Q: What surface of the target, a DUF1798 family protein from Bacillaceae, does this nanobody cover?

A: The site is mostly helical, with a few loop residues alongside. It mixes charged and polar side chains with aromatic rings and a leucine. The structures and binding effects discussed here all come from computation, and none is a measurement.

Q: Here is the target sequence: MTEDEQKKLHLQTNKLKELNNEAYGYFKLYSEGEKAADFIETVKPFADQVKEELDEWKPLALEWIKWKKPPYLHPEQIDQMAENFEILSVTCFQKDTKRKKLTERYKSIEYTLSLILQP

And here is the starting nanobody: EVQLLESGGGLVQPGGSLRLSCAASGRTDDIMVLAWFRQAPGKERELVSEINILGFIYYADSVKGRFTISRDNSKNTLYLQMNSLKPEDTAVYYCNALTYPDSEITDYWGQGTLVTVSS

In silico complex, binder last:
């Protein structure tokens, strides 16, 4: 894996961490607020952004796993984390989302991304 | 800190079953992943199975359909039900916990429990 590819992966992974934090912020905003998020203007654009970033990130993340062979990160976890993040990107706007489950999704995503960012 | 204590290893005939247990104590609410690893004599340690905070389960191909990982959160205990045991399953089995308390990944290991599958 080239140095340029590693730098790109690091940037993409940090962008995903930013999106994860943004999703948690949306949960705090909409779970206790009285206003519903507009699907077309708010929910869909965010969910699409998360999906696009994940799709761009996955190939390099999988290549990194093959190259680095980390003992605690498997290719299946990449797909699981991506699916988890796509779910989070929508449910973070829903008023009836259970706080415990959403927090567990957020933490699991953060943990997976941190495995890639560790030296 | 997390402390891990394995039990349930022993001598068993091919085709037999064993149930391994791993009791976790200490700061267990920081645990993101619990896993079983094994190391046969003269071999490198290999991942057998893991379960994460969201309940995602991974099995190594060599144990799929024969081994079942589970956890009991009320007892902070990880289990490995091993069925249809083969001589190649002979190894020291280790419990492993990964934690992520302050944006740093830290792992903890138990002392191991010996499983011998022999005629």
């Amino acid at each position: 894996m080239t140095e340029d590819e590693q730098k790109k992966l690091h940037l993409q992974t940090n962008k995903l961490k930013e999106l994860n934090n943004e999703a948690y912020g949306y949960f705090k905003l909409y779970s206790e607020g009285e206003k519903a998020a507009d699907f077309i203007e708010t929910v869909k654009p965010f969910a699409d952004q998360v999906k696009e970033e994940l799709d761009e990130w996955k190939p390099l993340a999988l290549e990194w796993i093959k190259w680095k062979k980390p003992p605690y990160l498997h290719p299946e976890q990449i797909d699981q984390m991506a699916e988890n993040f796509e779910i989070l990107s929508v449910t973070c706007f829903q008023k009836d989302t259970k706080r415990k489950k959403l927090t567990e999704r957020y933490k699991s995503i953060e943990y997976t991304l941190s495995l890639i960012l560790q030296p | 800190e997390v402390q891990l204590l394995e039990s349930g290893g022993g001598l068993v005939q091919p085709g037999g079953s064993l149930r391994l247990s791993c009791a976790a104590s200490g700061r267990t609410d920081d645990i993101m992943v619990l896993a079983w690893f094994r190391q046969a004599p003269g071999k490198e340690r290999e991942l057998v199975s893991e379960i994460n905070i969201l309940g995602f389960i991974y099995y190594a191909d060599s144990v799929k359909g024969r081994f079942t990982i589970s956890r009991d959160n009320s007892k902070n205990t990880l289990y490995l039900q091993m069925n249809s045991l083969k001589p190649e399953d002979t190894a020291v089995y280790y419990c492993n916990a990964l934690t992520y308390p302050d944006s740093e990944i830290t792992d903890y290991w138990g002392q191991g429990t010996l499983v011998t599958v022999s005629s």

Residues are numbered sequentially along each chain, without an antibody numbering scheme. What is each mutant compared with?

A: With the baseline, meaning the best design so far. At first that is the starting nanobody, which the prediction cannot place on the target with confidence. Every change is in the binder.

Q: What does V33→W, in CDR1, do?

A: Predicted binding is essentially unchanged. Tryptophan puts a large double ring where a small branched side chain was, but the nanobody has no reliable placement with either, so no contacts can be assigned. The baseline keeps valine.

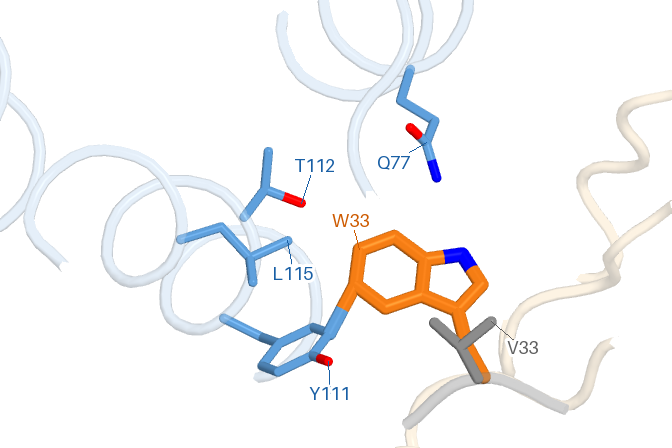
V33→W is shown with the old side chain in gray, the new one in orange, and target residues Q77, Y111, T112 and L115 in blue. Here and below, any dashes link polar atoms that lie close in one sampled model; the text counts only contacts that most of the models share.

Q: What about Y58→N, in CDR2?

A: This mutant is predicted to bind worse, and it is dropped. Asparagine is much shorter than tyrosine and trades the ring for a polar amide. The binding mode is uncertain before and after, so the loss cannot be traced to a particular contact.

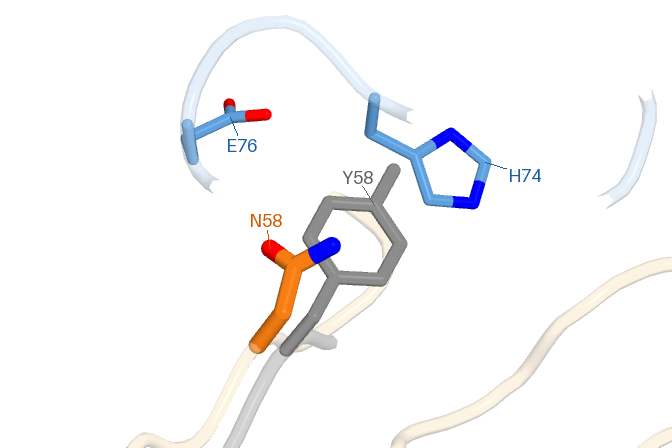
Y58→N is shown near target residues H74 and E76.

Q: How does I53→M, also in CDR2, fare?

A: It comes out behind in the prediction, so isoleucine stays. Both side chains are hydrophobic, but methionine is unbranched and more flexible. Shape may therefore matter here, although neither version docks clearly enough to show how.

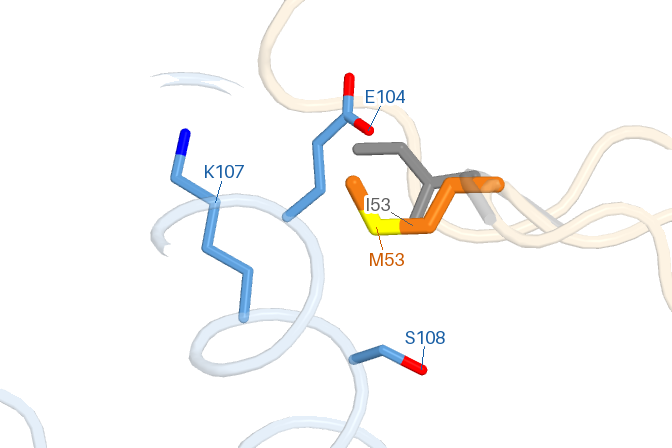
I53→M is shown with target residues E104, K107 and S108.

Q: And I105→D, in CDR3?

A: The change is predicted to weaken binding and is not kept. It replaces a hydrophobic side chain with a short, negatively charged one that is costly to remove from water. That could account for the result, but there are no dependable contacts to check it against.

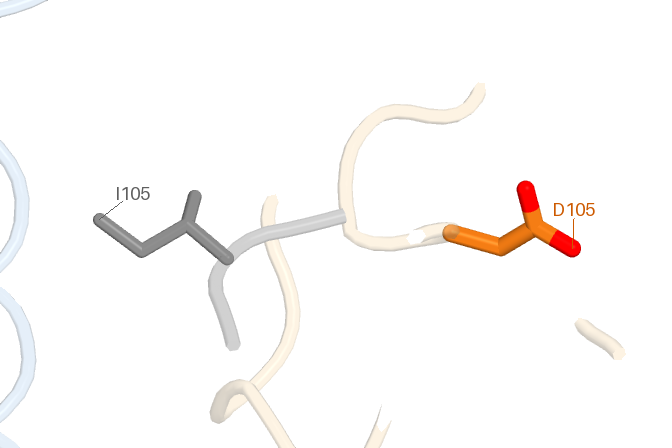
I105→D is shown with the old binder laid onto the new pose, and no target residue is close enough to be drawn.

Q: What happens with L54→Y, in CDR2?

A: Predicted binding is reduced, and leucine remains. Tyrosine adds both a rigid ring and a hydroxyl group. With the nanobody's position still unresolved, this mutant alone cannot say which addition is responsible.

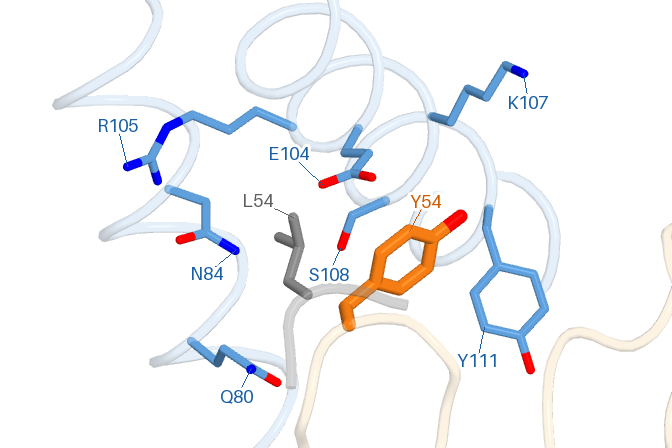
L54→Y is shown among target residues including N84, E104, R105 and S108.

Q: What does E50→V, in the same loop, do?

A: The mutant is predicted to bind worse than the baseline and is set aside. Valine is shorter than glutamate, has no charge and cannot form side-chain hydrogen bonds. Neither model is certain enough to identify a lost partner on the target.

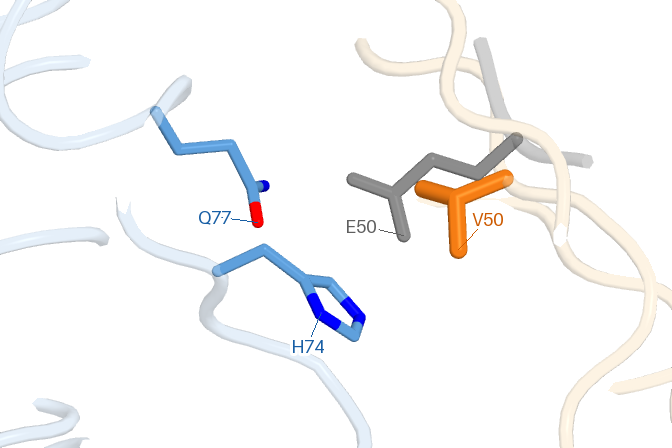
E50→V is shown beside target residues H74 and Q77.

Q: How about F56→I, again in CDR2?

A: Isoleucine comes out behind phenylalanine in the prediction and is not adopted. The position stays hydrophobic, but a flat ring gives way to a side chain that branches next to the backbone. The docking remains too uncertain for contacts to explain the difference.

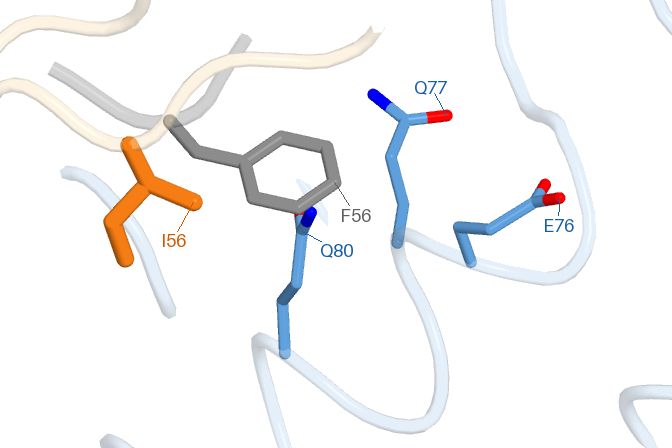
F56→I is shown with target residues E76, Q77 and Q80.

Q: Back at position 54, what about L54→F?

A: Predicted binding stays about level, so the baseline stands. Phenylalanine is tyrosine without the hydroxyl, which suggests that the hydroxyl, more than the ring, lies behind the L54→Y result. The inference is tentative, since none of these versions settles on the target.

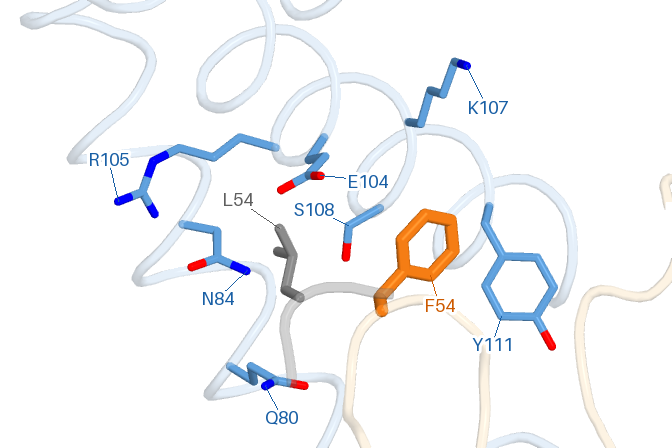
L54→F is shown among target residues including Q80, N84, E104 and R105.

Q: How does F56→T fare?

A: It is predicted to weaken binding, and phenylalanine stays. Threonine is small and polar, and like isoleucine it branches next to the backbone. Once again there is no trustworthy arrangement of the two proteins from which to read contacts.

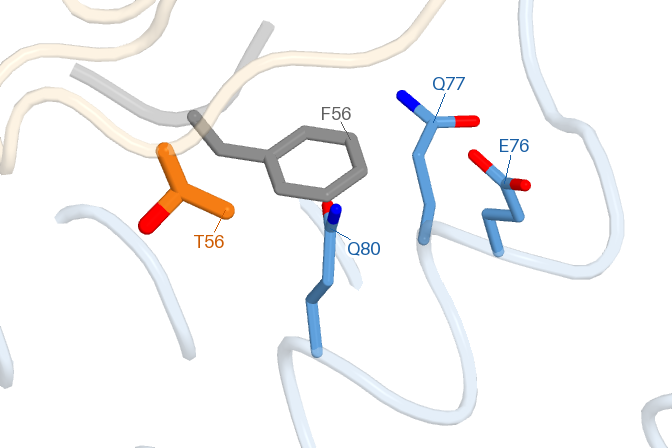
F56→T is shown next to target residues E76, Q77 and Q80.

Q: And E50→N?

A: The prediction puts it roughly even with the baseline, which keeps glutamate. Asparagine loses the charge but can still form hydrogen bonds, unlike valine. Polarity may thus count for more than charge at this position, though the binding mode is undefined for all three.

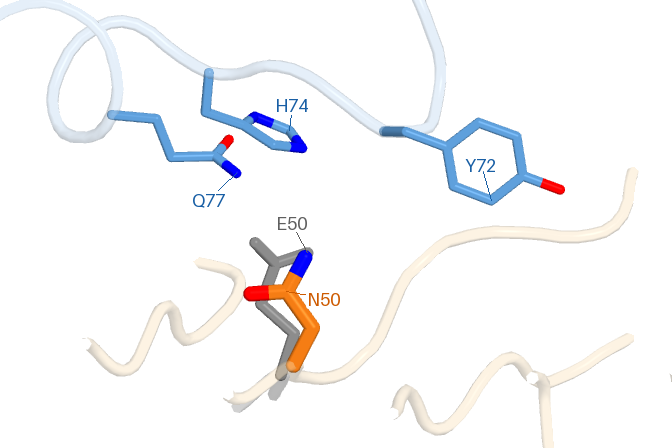
E50→N is shown with target residues Y72, H74 and Q77.

Q: What happens with F56→G?

A: There is no clear difference in predicted binding, and the change is not carried forward. Glycine removes the side chain altogether, so losing the ring cannot by itself explain the isoleucine and threonine results. Their shared branching may suit the loop poorly, but that is a guess while the placement is in doubt.

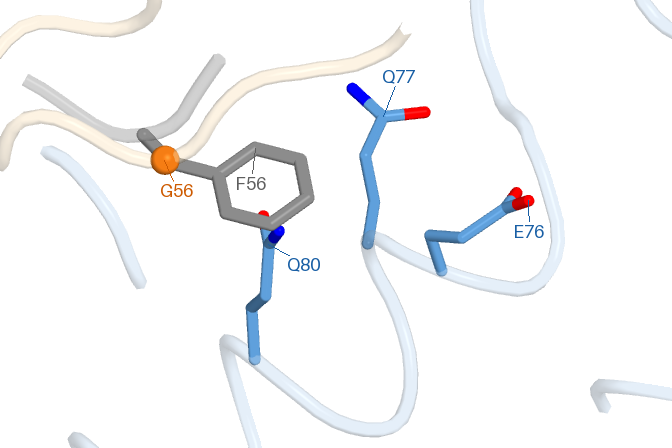
F56→G is shown facing target residues E76, Q77 and Q80.

Q: What about M32→Y, in CDR1?

A: Tyrosine is predicted to bind worse here, so methionine is retained. A flexible side chain becomes a broad, rigid one with a polar tip. Neither version finds a convincing position on the target, which leaves the cause open.

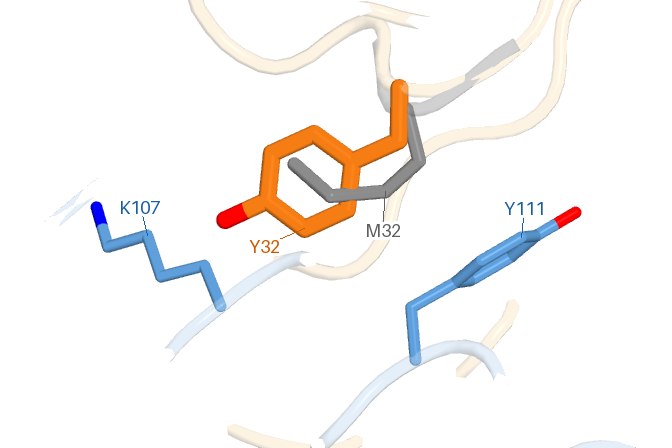
M32→Y is shown near target residues K107 and Y111.

Q: What does Y58→M, in CDR2, do?

A: It is predicted to strengthen binding greatly, and it becomes the new baseline. With tyrosine the nanobody has no reliable placement. With methionine it settles onto the target, and the new side chain rests against the target's H74 and E76.

Simply removing the ring is not enough, since asparagine at this position comes out behind in the prediction. The likely advantage is a fairly long, flexible, nonpolar side chain that can adapt to the histidine ring and the carbon stem of the glutamate.

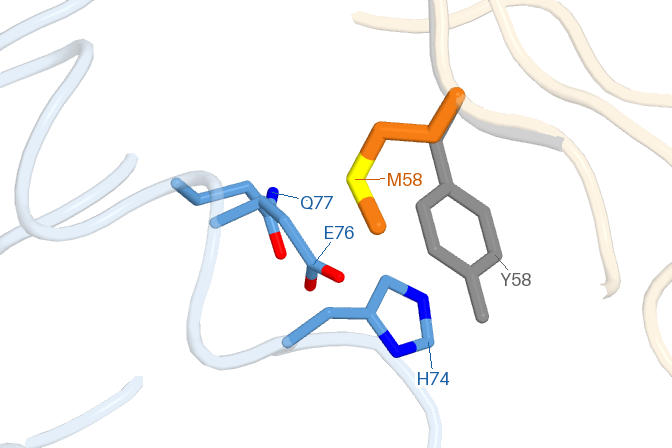
Y58→M is shown with target residues H74, E76 and Q77.

Q: On that baseline, how does N96→E, in CDR3, fare?

A: Predicted binding is sharply reduced, and asparagine stays. N96 only grazes the target's Y72, yet with glutamate the whole binding mode becomes uncertain. Such a light contact hardly explains so large a loss. One possibility is that a longer, charged side chain disturbs the base of the loop or sits badly near the tyrosine ring.

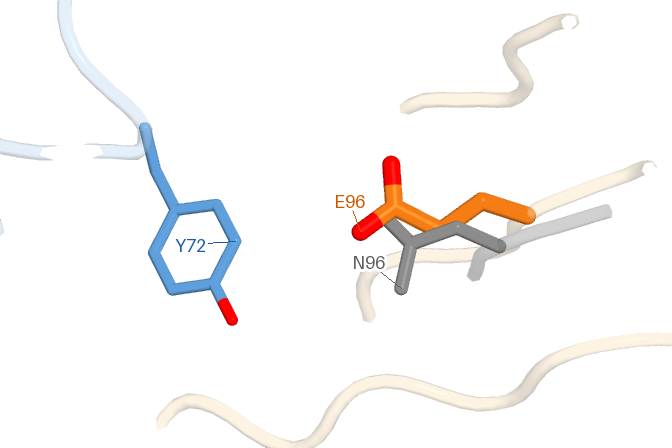
N96→E is shown beside target residue Y72.

Q: And Y100→L, in the same loop?

A: This mutant comes out far behind in the prediction and is discarded. The binder's Y100 lies against the target's E110, Y111 and S114, whereas the leucine version no longer docks convincingly. Leucine is hydrophobic but has neither a flat ring nor a hydroxyl. Tyrosine probably suits this patch because it can meet both aromatic and polar neighbours, though this change does not separate those roles.

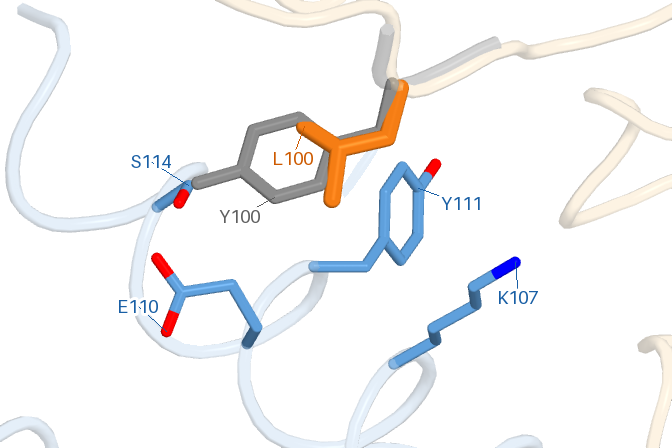
Y100→L is shown with target residues K107, E110, Y111 and S114.

Q: What about the next residue, with P101→I?

A: Predicted binding is improved, and the baseline now carries Y58→M + P101→I. Neither proline nor isoleucine makes a lasting contact with the target, so contacts do not explain the gain. Proline restricts the backbone, and replacing it may let CDR3 present neighbours such as Y100 more comfortably.

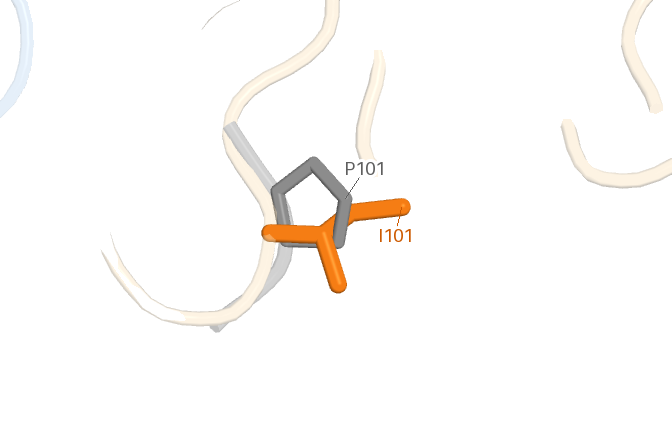
P101→I is shown with no target residue close enough to be drawn.

Q: What happens with D30→E, in CDR1?

A: The change is predicted to weaken binding, so aspartate remains. Both side chains are negative, and both only brush the target's K107. The extra reach of glutamate brings no firmer contact with the lysine, and the cause of the loss is not evident from the interface.

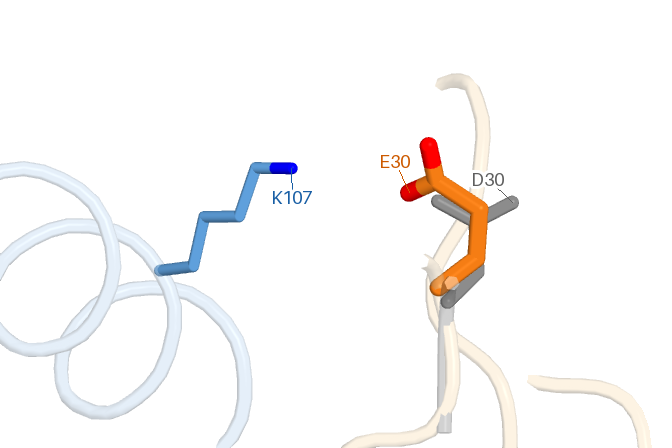
D30→E is shown near target residue K107.

Q: How about V33→I?

A: The mutant is predicted to bind much worse, and valine is kept. Both residues sit against the target's Y111, so a change of partner is not the explanation. The extra carbon might disturb a close fit in the settled complex. The much larger tryptophan makes little predicted difference on the starting nanobody, but that design has no defined fit to disturb, so crowding remains only a possibility.

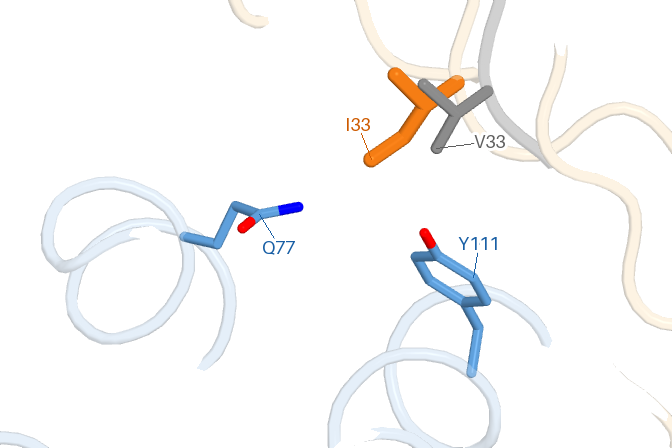
V33→I is shown with target residues Q77 and Y111.

Q: What does D107→V, in CDR3, do?

A: It comes out far ahead in the prediction and joins the baseline. The binder's D107 lies against the target's Y72 and forms a hydrogen bond with it. Valine gives up that bond but keeps the close contact. Elsewhere, the binder's framework residue F37 now meets Y72, and its E50 gains a hydrogen bond to the target's Q77.

A plausible reading is that the tyrosine ring prefers nonpolar surroundings, and that removing a charge beside it lets the proteins seat together better. A hydrogen bond need not repay the cost of shielding a carboxylate from water.

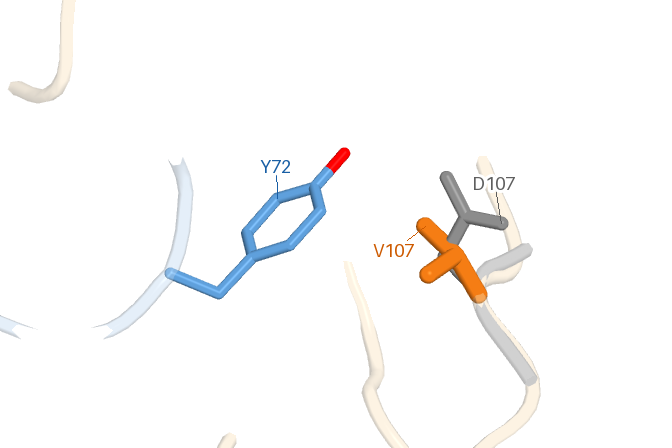
D107→V is shown beside target residue Y72.

Q: Which design is best overall?

A: The one carrying Y58→M + P101→I + D107→V. It is predicted to bind far better than the starting nanobody, and its interface is modelled with confidence.

Its sequence is: EVQLLESGGGLVQPGGSLRLSCAASGRTDDIMVLAWFRQAPGKERELVSEINILGFIMYADSVKGRFTISRDNSKNTLYLQMNSLKPEDTAVYYCNALTYIDSEITVYWGQGTLVTVSS

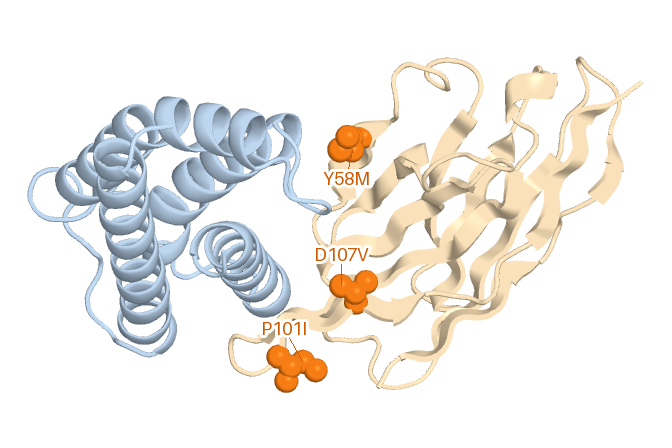
The whole final complex is shown with the target in pale blue, the binder in pale orange, and the side chains that differ from the start as orange spheres.

Q: So what does this target want from a binder?

A: The predictions favor largely nonpolar cover for two target tyrosines. Y72 is met by the binder's L98 and V107, together with framework residues F37 and W109. Y111 is met by the binder's M32, V33, L98, Y100 and I105. They favor small valines at binder positions 33 and 107, and tyrosine at 100, which in the final model also forms hydrogen bonds with the target's E110 and S114.

In CDR2, they favor flexible methionine at 58, against the target's H74 and E76. The binder's I53 and L54 add hydrophobic contact around the target's E104, and its F56 lies against the target's E76 and Q80. Polar groups supply hydrogen bonds: binder E50 to target H74 and Q77, binder N52 to target Q80, and the backbone of binder S103 to target Q118. Away from direct contact, isoleucine is preferred to proline at binder position 101.

The predictions argue most strongly against acidic side chains at binder positions 96 and 107 near the target's Y72, against tyrosine or asparagine at 58, and against leucine at 100 or isoleucine at 33. Glutamate at 30 is also disfavored. The evidence against tyrosine at 32 or 54, valine at 50, methionine at 53, isoleucine or threonine at 56, and aspartate at 105 is less secure, because it comes from designs with no settled position on the target.